# Mutational Analysis of an Antibody Fv against a Putative Tick Lipocalin

## The target surface and the starting design

The surface covered by the binder was a patch of strands and loops with a divided electrostatic character. Its strands offered basic side chains beside hydrophobic ones, whereas the surrounding loops were rich in aspartate and glutamate. It belonged to Putative lipocalin-5 1 from the tick *Amblyomma triste*; lipocalins are typically small barrel-shaped proteins that carry ligands. The binder was an antibody Fv, a heavy-chain variable domain paired with a light-chain one.

Target sequence: MRSLLSSTLPGLYFVCLAVKFGCSAGALDFTNAFESFKYFPRGIAIFDEDEDGDLDCLRAKLTKFQNDSATYVWFVKGDPPKRIAVDIQPGPTPDVVVYEMDNDKGHEHKAYFFYIDYNCMLHDFYHNGNRECVMWVQPDIAENLPQICTDKYLEYCNTQKIVYDKDSCSEFMDFD

Starting design: VH: EVQLQQSGAELVKAGASVKLSCPASGLSSSFPTSHWVKQRPEQGLEWIGRIILSSGKTKFDPKFQGKATITADTSSNTAYLQLSSLTSEDTAVYYCARDADGALLYWGQGTTLTVSS VL: DIQMTQSSSSFSVSLGDRVTITCKATEDIFSLIAWYQQKPGSAPRLLISGASKLETGVPSRFSGSGSGKDYTLSITSLQTEDVATYYCQQYYNVPLTFGGGTKLEIK

The two are predicted to dock like this:
Amino acid sequence: MRSLLSSTLPGLYFVCLAVKFGCSAGALDFTNAFESFKYFPRGIAIFDEDEDGDLDCLRAKLTKFQNDSATYVWFVKGDPPKRIAVDIQPGPTPDVVVYEMDNDKGHEHKAYFFYIDYNCMLHDFYHNGNRECVMWVQPDIAENLPQICTDKYLEYCNTQKIVYDKDSCSEFMDFD
Amino acid sequence: EVQLQQSGAELVKAGASVKLSCPASGLSSSFPTSHWVKQRPEQGLEWIGRIILSSGKTKFDPKFQGKATITADTSSNTAYLQLSSLTSEDTAVYYCARDADGALLYWGQGTTLTVSS
Amino acid sequence: DIQMTQSSSSFSVSLGDRVTITCKATEDIFSLIAWYQQKPGSAPRLLISGASKLETGVPSRFSGSGSGKDYTLSITSLQTEDVATYYCQQYYNVPLTFGGGTKLEIK
């Protein structure tokens, strides 16, 4: 339990304060964003309603995970699906990673993680010249998001509720 | 309650074809993929293939290409396995199973297929 | 294709033992491995997914661990109902592949 010192003290901060990373009994540890990728070998992206365009039905599959580097392949809606390799390194603090996309070589960016538990990772990233907020979820809960994940999305991304639309993306639930 | 109630045992002549069914009940849309698994007597498990129910897209183990066809009827929430040109090597128990993330959570009871000469 | 090798086809065990079953993949599967228990005449039962996630209703004496290519299923304090055949299965890439199985037998 961490205490919060603020001039604004919402009641939620005093109950079971969720640290930046989720609390877990047992062996799971989400205090470091890069290290948490080992719990997300596959993920489905949830965007706020302002995001649209070329990242439709975004999914990711972990293809490399080493002490100081990782690679995800992003699958974007299409026929055939568009694939983008994203190379990732640990950032200067536990809540940050540095990444480079293979369709934007030579441009390293930082991603700042706001919340991580077993079910969801919430962070920003650069897309089309803007910082955008994204929530990655485990594939088996994409159509029934845990309340804590949607609450954190509203809290950190300052946006209307965005729910994954299974009807528009169901045929792209494939990581192969 | 989730139930995968597979069709009953089959005794079929070598050279013929057979179609096995796996209707599911109590299963939410969170389990979009149906799999088929073969187990010969006193042997291990072999994955045959899977179908994504919403799209009808299939993938197969290469060993079953040309042997197995997998189809589905989304209105009845039923997956089917058709096996062609049956031989004694096709004598086995065939399981259907459903996943949400690749791990096979719900299993049917199995259908025993016996291929006679 | 990814091959899954279980190091032993059978173990002779005693009640109360700690039993460890290992499974090796031919390439990294990023913890996308499941463990199944199968008793004669029955369908397999999912015990563990994601290398270490214990499925609902599975006794806490079962656990899974590992990373990369090497994974283990452990049973602490073996019970009579744990006598069965155990299979690993990778679900990282199609074709999905099972290990050959490990049968537990009481001494």

Residues were numbered sequentially along each chain, not by an antibody scheme. Structures and binding outcomes alike came from computation; nothing here was measured.

In the starting model, the light chain covered the strands. F30 in CDR-L1 packed on target L62, T63 and K64, and L32 on target P41 and R42. In CDR-L3, Y92 packed on target K61 and hydrogen-bonded to the backbone of L62, while N93 hydrogen-bonded to K61. The heavy chain faced the acidic loops: R50 in CDR-H2 formed salt bridges with target D174 and D176, I52 packed on D174, and D101 in CDR-H3 paired with target R42. Light-chain K53 formed a salt bridge with target D140.

Each candidate below was built on the running best, the most favorable design up to that point.

## Heavy-chain A103R

The first candidate carried a single mutation in CDR-H3. Alanine 103 had no steady contact with the target, although the acidic D140 lay within reach of a longer side chain. The mutation was predicted to be beneficial, and the candidate became the running best. In the model, R103 formed a salt bridge with target D140. The likely reason is charge: a long basic side chain replaced a small neutral one beside an acidic residue.

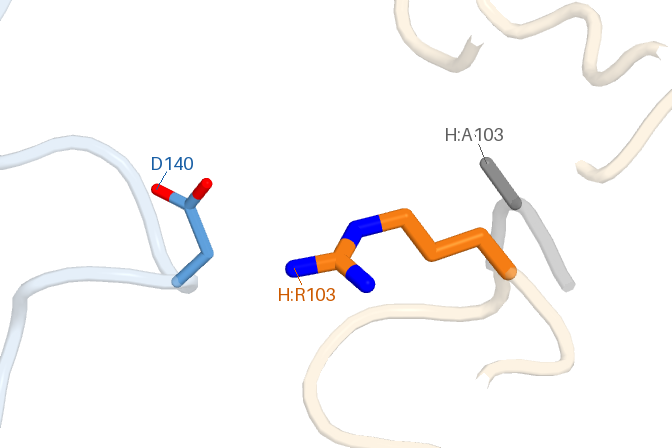
Close-up of heavy-chain A103R with target D140; the old side chain is gray, the new one orange and the target blue. The close-ups each come from a single predicted structure, whose polar contacts are dashed; only those that persist from model to model count as bonds in the text.

## Heavy-chain S30Y and light-chain L32I

This candidate combined a mutation in CDR-H1 with one in CDR-L1. In the running best, heavy-chain S30 hydrogen-bonded to target E143, and light-chain L32 packed on P41 and R42. Computed binding stayed about level, so the running best was retained. Y30 packed on E143 in place of the hydrogen bond, and I32 kept both of leucine's contacts. Leucine and isoleucine are similar in size and polarity, which probably explains why the light-chain contact survived.

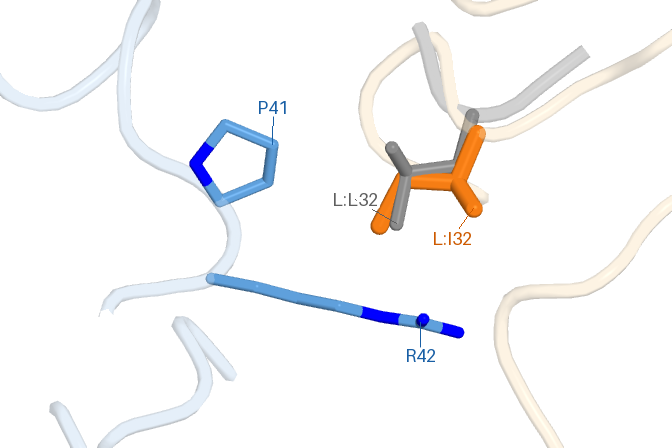
Close-up of light-chain L32I with target P41 and R42.

## Heavy-chain I52S with light-chain F30L and Y92I

Three mutations were made together. Heavy-chain I52 packed on target D174; light-chain F30 packed on L62, T63 and K64; and light-chain Y92 packed on K61, its side chain also hydrogen-bonding to the backbone of L62. The modelled interface deteriorated severely, and the running best stood. None of the three new side chains could be placed dependably. Two aromatic rings had been lost at once, and isoleucine cannot make tyrosine's side-chain hydrogen bond, but the combination does not show which mutation was responsible.

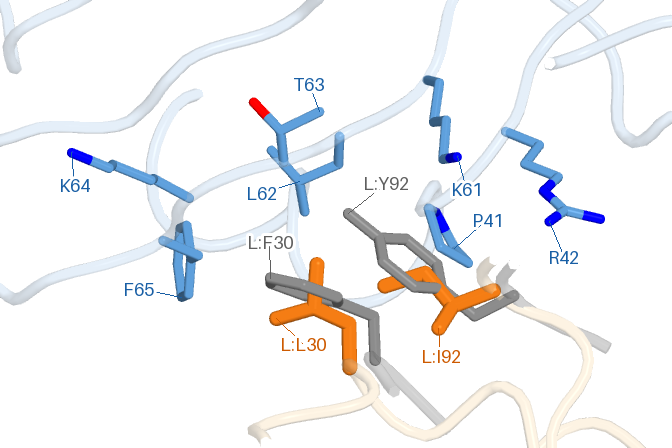
Close-up of light-chain F30L and Y92I with target P41, R42, K61, L62, T63, K64 and F65.

## Heavy-chain K59Y and D101N with light-chain F30Y

Here one mutation fell in each of CDR-H2, CDR-H3 and CDR-L1. Heavy-chain K59 made only slight contact with target D176. Heavy-chain D101 hydrogen-bonded to R42 through its backbone and packed on D140 despite their like charges, while light-chain F30 held its hydrophobic contacts on the strands. In silico, the candidate underperformed the running best by a wide margin and was set aside. The model gave no reliable position for the new residues. Asparagine is close to aspartate in size but lacks the negative charge that suits R42, a possible contribution that this triple change cannot isolate.

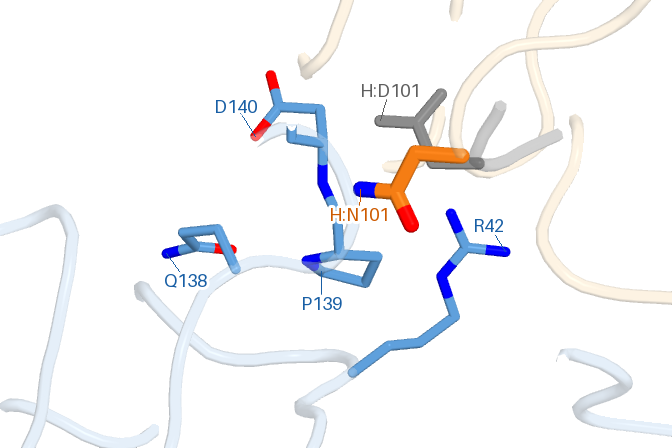
Close-up of heavy-chain D101N, laid onto the earlier design's pose, with target R42, Q138, P139 and D140.

## Heavy-chain I52F and K57R with light-chain L32V

Two CDR-H2 mutations were joined by one in CDR-L1. Heavy-chain I52 packed on target D174, K57 touched G78 and D79 only lightly, and light-chain L32 packed on P41 and R42. Computed binding went up, and all three mutations were carried forward. F52 and V32 preserved the contacts of their predecessors, while R57 formed a salt bridge with target D79. That new pairing of opposite charges is the clearest gain in the model, though the improvement belongs to the set as a whole.

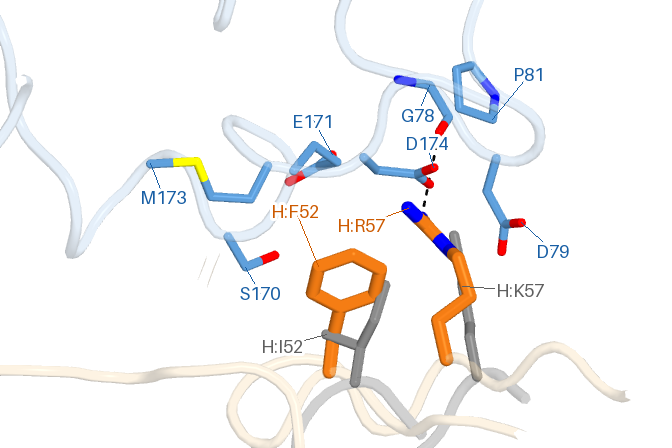
Close-up of heavy-chain I52F and K57R with target G78, D79, P81, S170, E171, M173 and D174.

## Heavy-chain S29E and light-chain N93Y

This pair comprised a CDR-H1 and a CDR-L3 mutation. Heavy-chain S29 lay at the margin, in slight contact with target K166, whereas light-chain N93 hydrogen-bonded to K61. The result was a far poorer predicted binder, and the running best was unchanged. Neither replacement had a trustworthy placement. Tyrosine is much bulkier than asparagine and may not have been accommodated beside K61, but the effect of S29E was not separated.

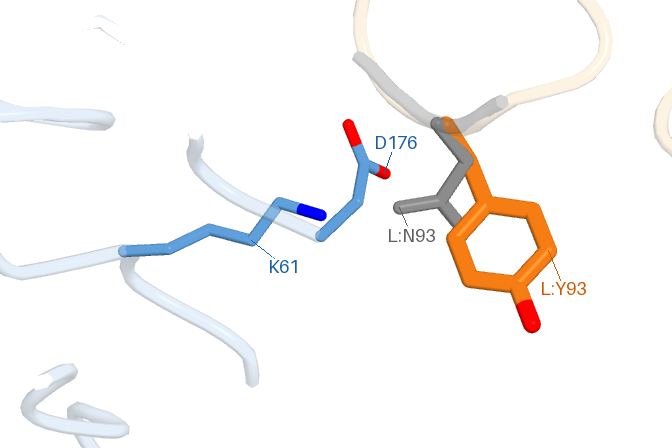
Close-up of light-chain N93Y, laid onto the earlier design's pose, with target K61 and D176.

## Light-chain F30G, V32D and Y91F

All three mutations lay in the light chain, two in CDR-L1 and one in CDR-L3. F30 packed on target L62, T63 and K64; V32 packed on P41 and R42; and Y91 packed on R42. Together they were predicted to be strongly deleterious, and the candidate was not adopted. The model no longer positioned these residues with any assurance. Glycine has no side chain with which to replace phenylalanine's hydrophobic contact, and aspartate put a charge where a nonpolar residue had been; either could have contributed.

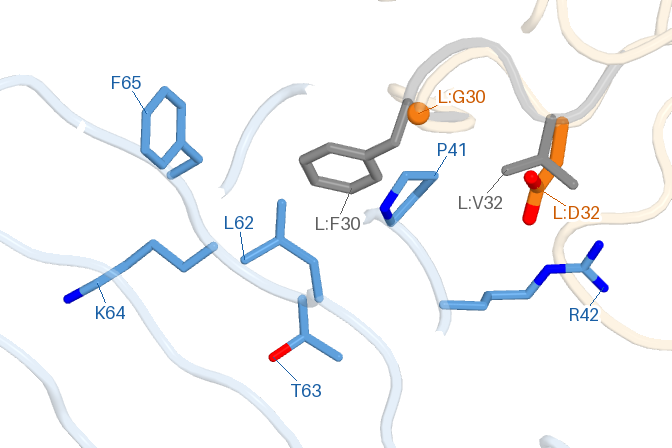
Close-up of light-chain F30G and V32D, laid onto the earlier design's pose, with target P41, R42, L62, T63, K64 and F65.

## Light-chain F30G and S52D

The next candidate joined F30G to a CDR-L2 mutation. F30 again supplied hydrophobic packing on target L62, T63 and K64, while S52 had no steady contact. The modelled interface deteriorated sharply, leaving the running best in place. Neither G30 nor D52 was placed with certainty. Loss of the phenylalanine side chain is a plausible cause, since S52 had little contact to lose, but an unfavorable effect of the new charge at position 52 cannot be excluded.

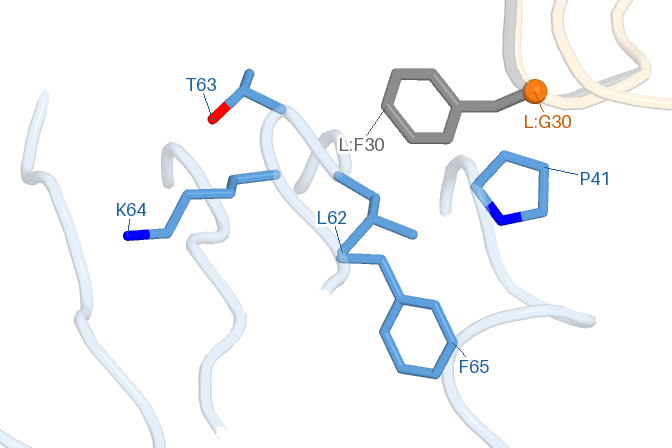
Close-up of light-chain F30G, laid onto the earlier design's pose, with target P41, L62, T63, K64 and F65.

## Heavy-chain R50N and light-chain Y92E

One mutation fell in CDR-H2 and the other in CDR-L3. Heavy-chain R50 formed salt bridges with target D174 and D176; light-chain Y92 packed on K61 and hydrogen-bonded to the backbone of L62. Computed binding went down steeply, and both mutations were discarded. The new side chains lacked a dependable pose. Asparagine removed a positive charge facing two aspartates. Glutamate should suit K61 in charge, yet it lacks tyrosine's ring, and any attraction did not rescue the pair.

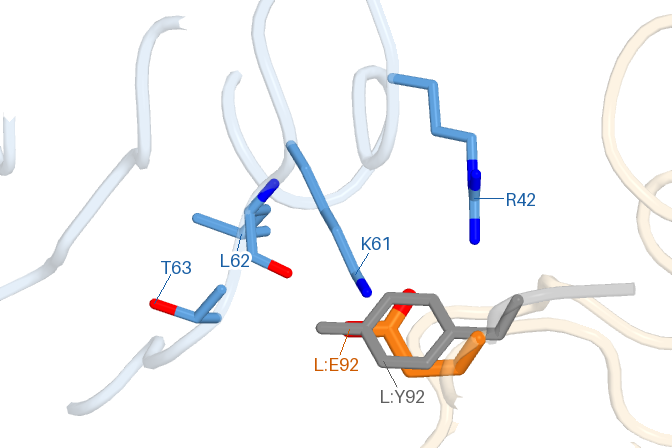
Close-up of light-chain Y92E with target R42, K61, L62 and T63.

## Heavy-chain R57K with light-chain Y91Q and N93I

This candidate changed one CDR-H2 and two CDR-L3 residues. Heavy-chain R57 formed a salt bridge with target D79, light-chain Y91 packed on R42, and light-chain N93 hydrogen-bonded to K61. It proved a much poorer predicted binder than the running best, which was kept. No firm placement emerged for the three replacements. Isoleucine cannot form asparagine's side-chain hydrogen bond, and glutamine lacks tyrosine's aromatic ring, but their separate costs remained unresolved.

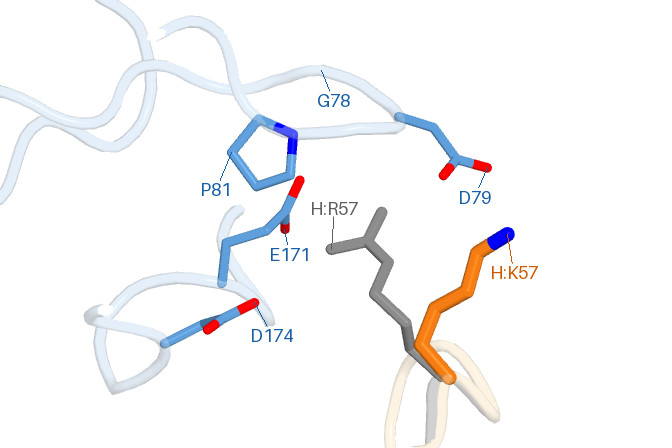
Close-up of heavy-chain R57K, laid onto the earlier design's pose, with target G78, D79, P81, E171 and D174.

## Light-chain V32D

V32D was now examined alone. In CDR-L1, V32 packed on target P41 and R42. The single mutation was predicted to be severely deleterious, and valine was retained. D32 could not be positioned reliably. Its charge might have been expected to attract R42, but the loss of a nonpolar side chain beside P41 probably outweighed this. The result also showed that V32D was sufficient for a collapse like that of the earlier triple mutant, leaving the contributions of F30G and Y91F there undetermined.

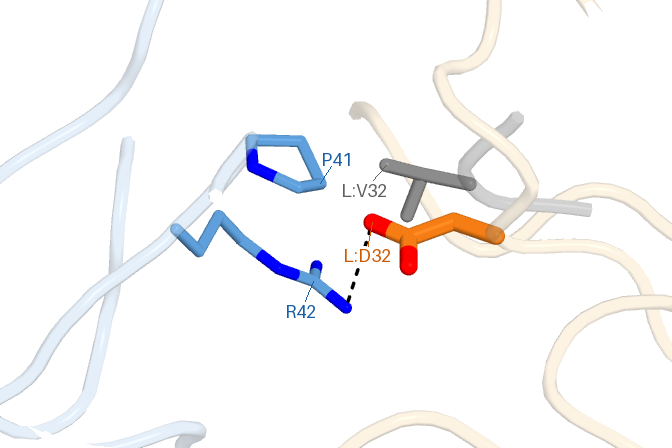
Close-up of light-chain V32D with target P41 and R42.

## Heavy-chain S28T and F52K

The heavy chain received one mutation in CDR-H1 and one in CDR-H2. S28 had no steady contact with the target, while F52 packed on D174. The candidate outperformed the running best in silico and replaced it. T28 remained without a steady contact, whereas K52 formed a salt bridge with target D174. The opposite charges at position 52 offer the likelier explanation, although the two mutations were not tested apart.

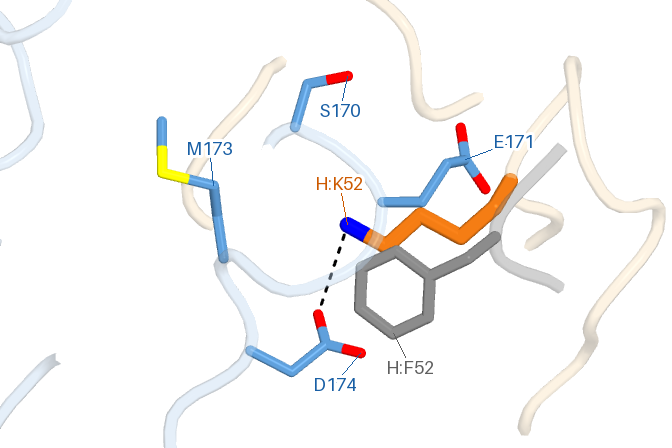
Close-up of heavy-chain F52K with target S170, E171, M173 and D174.

## Heavy-chain S30D and R103N with light-chain F30Y

Three loops were altered: CDR-H1, CDR-H3 and CDR-L1. Heavy-chain S30 hydrogen-bonded to target E143, R103 by now touched D140 only lightly, and light-chain F30 packed on L62, T63 and K64. Predicted binding fell markedly, so none of the mutations was kept. Heavy-chain D30 formed a salt bridge with K166 but sat near the like-charged E143, and N103 had no steady contact. Light-chain Y30 hydrogen-bonded to the backbone of T63 but packed on that residue alone, and V32 lost its packing on R42. Like-charge repulsion and reduced hydrophobic contact may both have contributed.

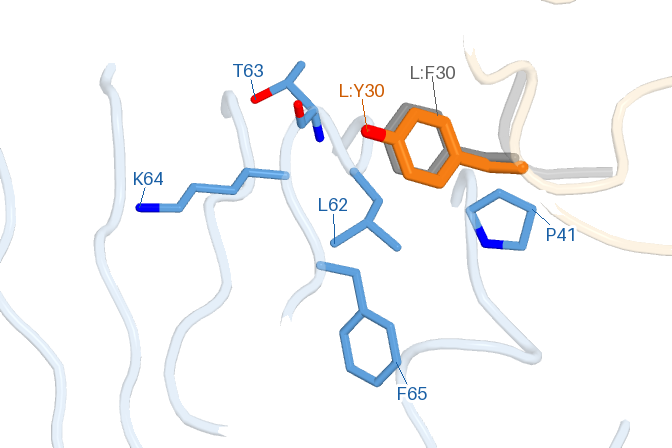
Close-up of light-chain F30Y with target P41, L62, T63, K64 and F65.

## Light-chain Y92Q

Position 92 in CDR-L3 was then changed on its own. Y92 packed on target K61, hydrogen-bonded to it through its backbone, and reached the backbone of L62 with its side chain. Glutamine made a plainly poorer predicted binder, and tyrosine was retained. Q92 reproduced all of these contacts, and light-chain Y91 gained a backbone hydrogen bond to R42. Elsewhere, however, heavy-chain D101 lost its salt bridge with R42, and light-chain V32 lost its packing there. These indirect losses may account for the decline; the contacts at position 92 itself do not.

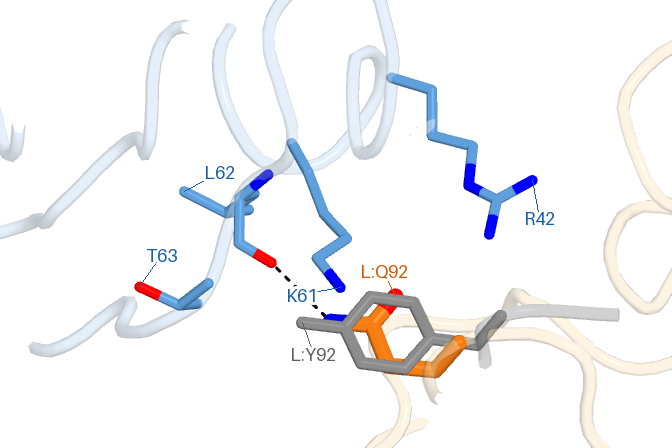
Close-up of light-chain Y92Q with target R42, K61, L62 and T63.

## Heavy-chain S30K

This single CDR-H1 mutation replaced the serine that hydrogen-bonded to target E143. It was predicted to be essentially neutral, and serine stayed in the running best. K30 made only slight contact with E143. Despite the favorable pairing of charges, no salt bridge appeared in the model, which may be why lysine brought no advantage.

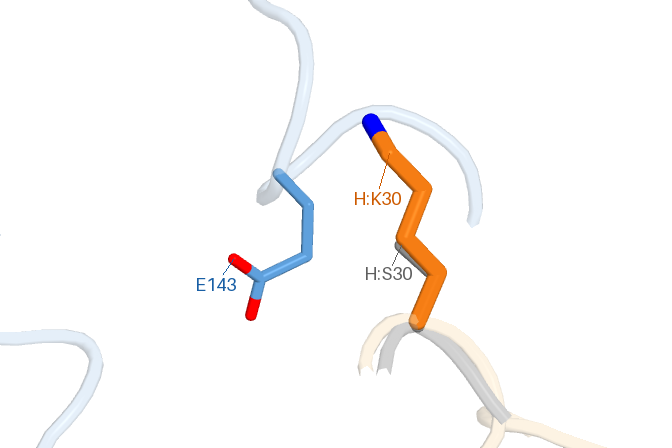
Close-up of heavy-chain S30K with target E143.

## Heavy-chain R57K

Arginine 57 in CDR-H2, which formed a salt bridge with target D79, was replaced by lysine. Computed binding was effectively unchanged, and arginine was kept. K57 touched D79 only lightly. Both residues carry a positive charge, which may explain the tolerance. The result also made R57K an unlikely sole cause of the earlier collapse alongside Y91Q and N93I, although the residue at position 52 had changed in between.

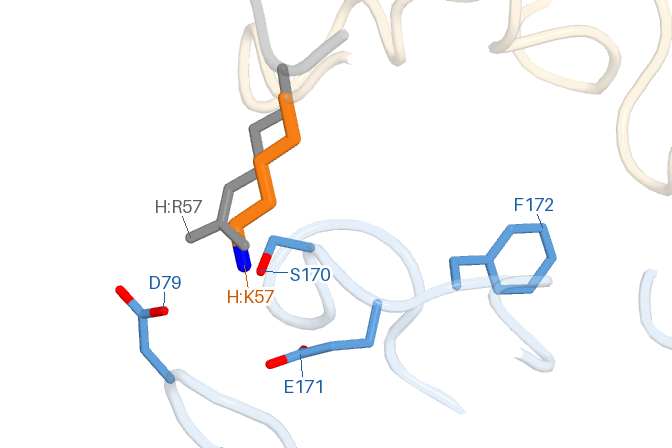
Close-up of heavy-chain R57K with target D79, S170, E171 and F172.

## The resulting design

The overall best was the candidate that introduced S28T and F52K. Relative to the starting design, it carried heavy-chain S28T, I52K, K57R and A103R and light-chain L32V, and it was a far better predicted binder.

Final design: VH: EVQLQQSGAELVKAGASVKLSCPASGLTSSFPTSHWVKQRPEQGLEWIGRIKLSSGRTKFDPKFQGKATITADTSSNTAYLQLSSLTSEDTAVYYCARDADGRLLYWGQGTTLTVSS VL: DIQMTQSSSSFSVSLGDRVTITCKATEDIFSVIAWYQQKPGSAPRLLISGASKLETGVPSRFSGSGSGKDYTLSITSLQTEDVATYYCQQYYNVPLTFGGGTKLEIK

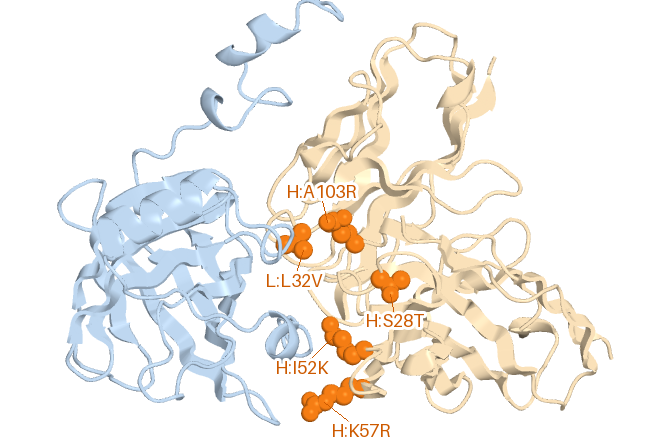
The whole final complex, with the target in pale blue, the binder in pale orange and the side chains that differ from the start as orange spheres.

## What this target wants from a binder

The predictions favored a binder that matched the two halves of the surface separately. Against the acidic loops, basic heavy-chain side chains were preferred. Arginine at position 103 improved predicted binding on its own, even though its contact with D140 weakened in later models. Lysine at position 52, facing D174, arrived in an improved pair. R50 is best retained opposite D174, since its only replacement, asparagine, belonged to a failed pair. At position 57, arginine and lysine performed alike, so positive charge seems to matter more than the exact side chain. Position 30 tolerated serine, tyrosine and lysine; aspartate, placed near E143, appeared only in a failed combination and is better avoided.

Against the strands, the light chain called for nonpolar and aromatic residues. Position 32 accepted leucine, isoleucine or valine beside P41 and R42, but aspartate alone was severely unfavorable. Phenylalanine at position 30 is the prudent choice over L62, T63 and K64: leucine, tyrosine and glycine all occurred in failed combinations, though none was tested singly. Tyrosine at position 92 has firmer support, because even glutamine, which kept the local contacts, was predicted to be worse. Y91 and N93, near R42 and K61, are also best left unchanged, as is heavy-chain D101, whose negative charge complements R42. For these three, the evidence comes only from combined mutations and remains provisional.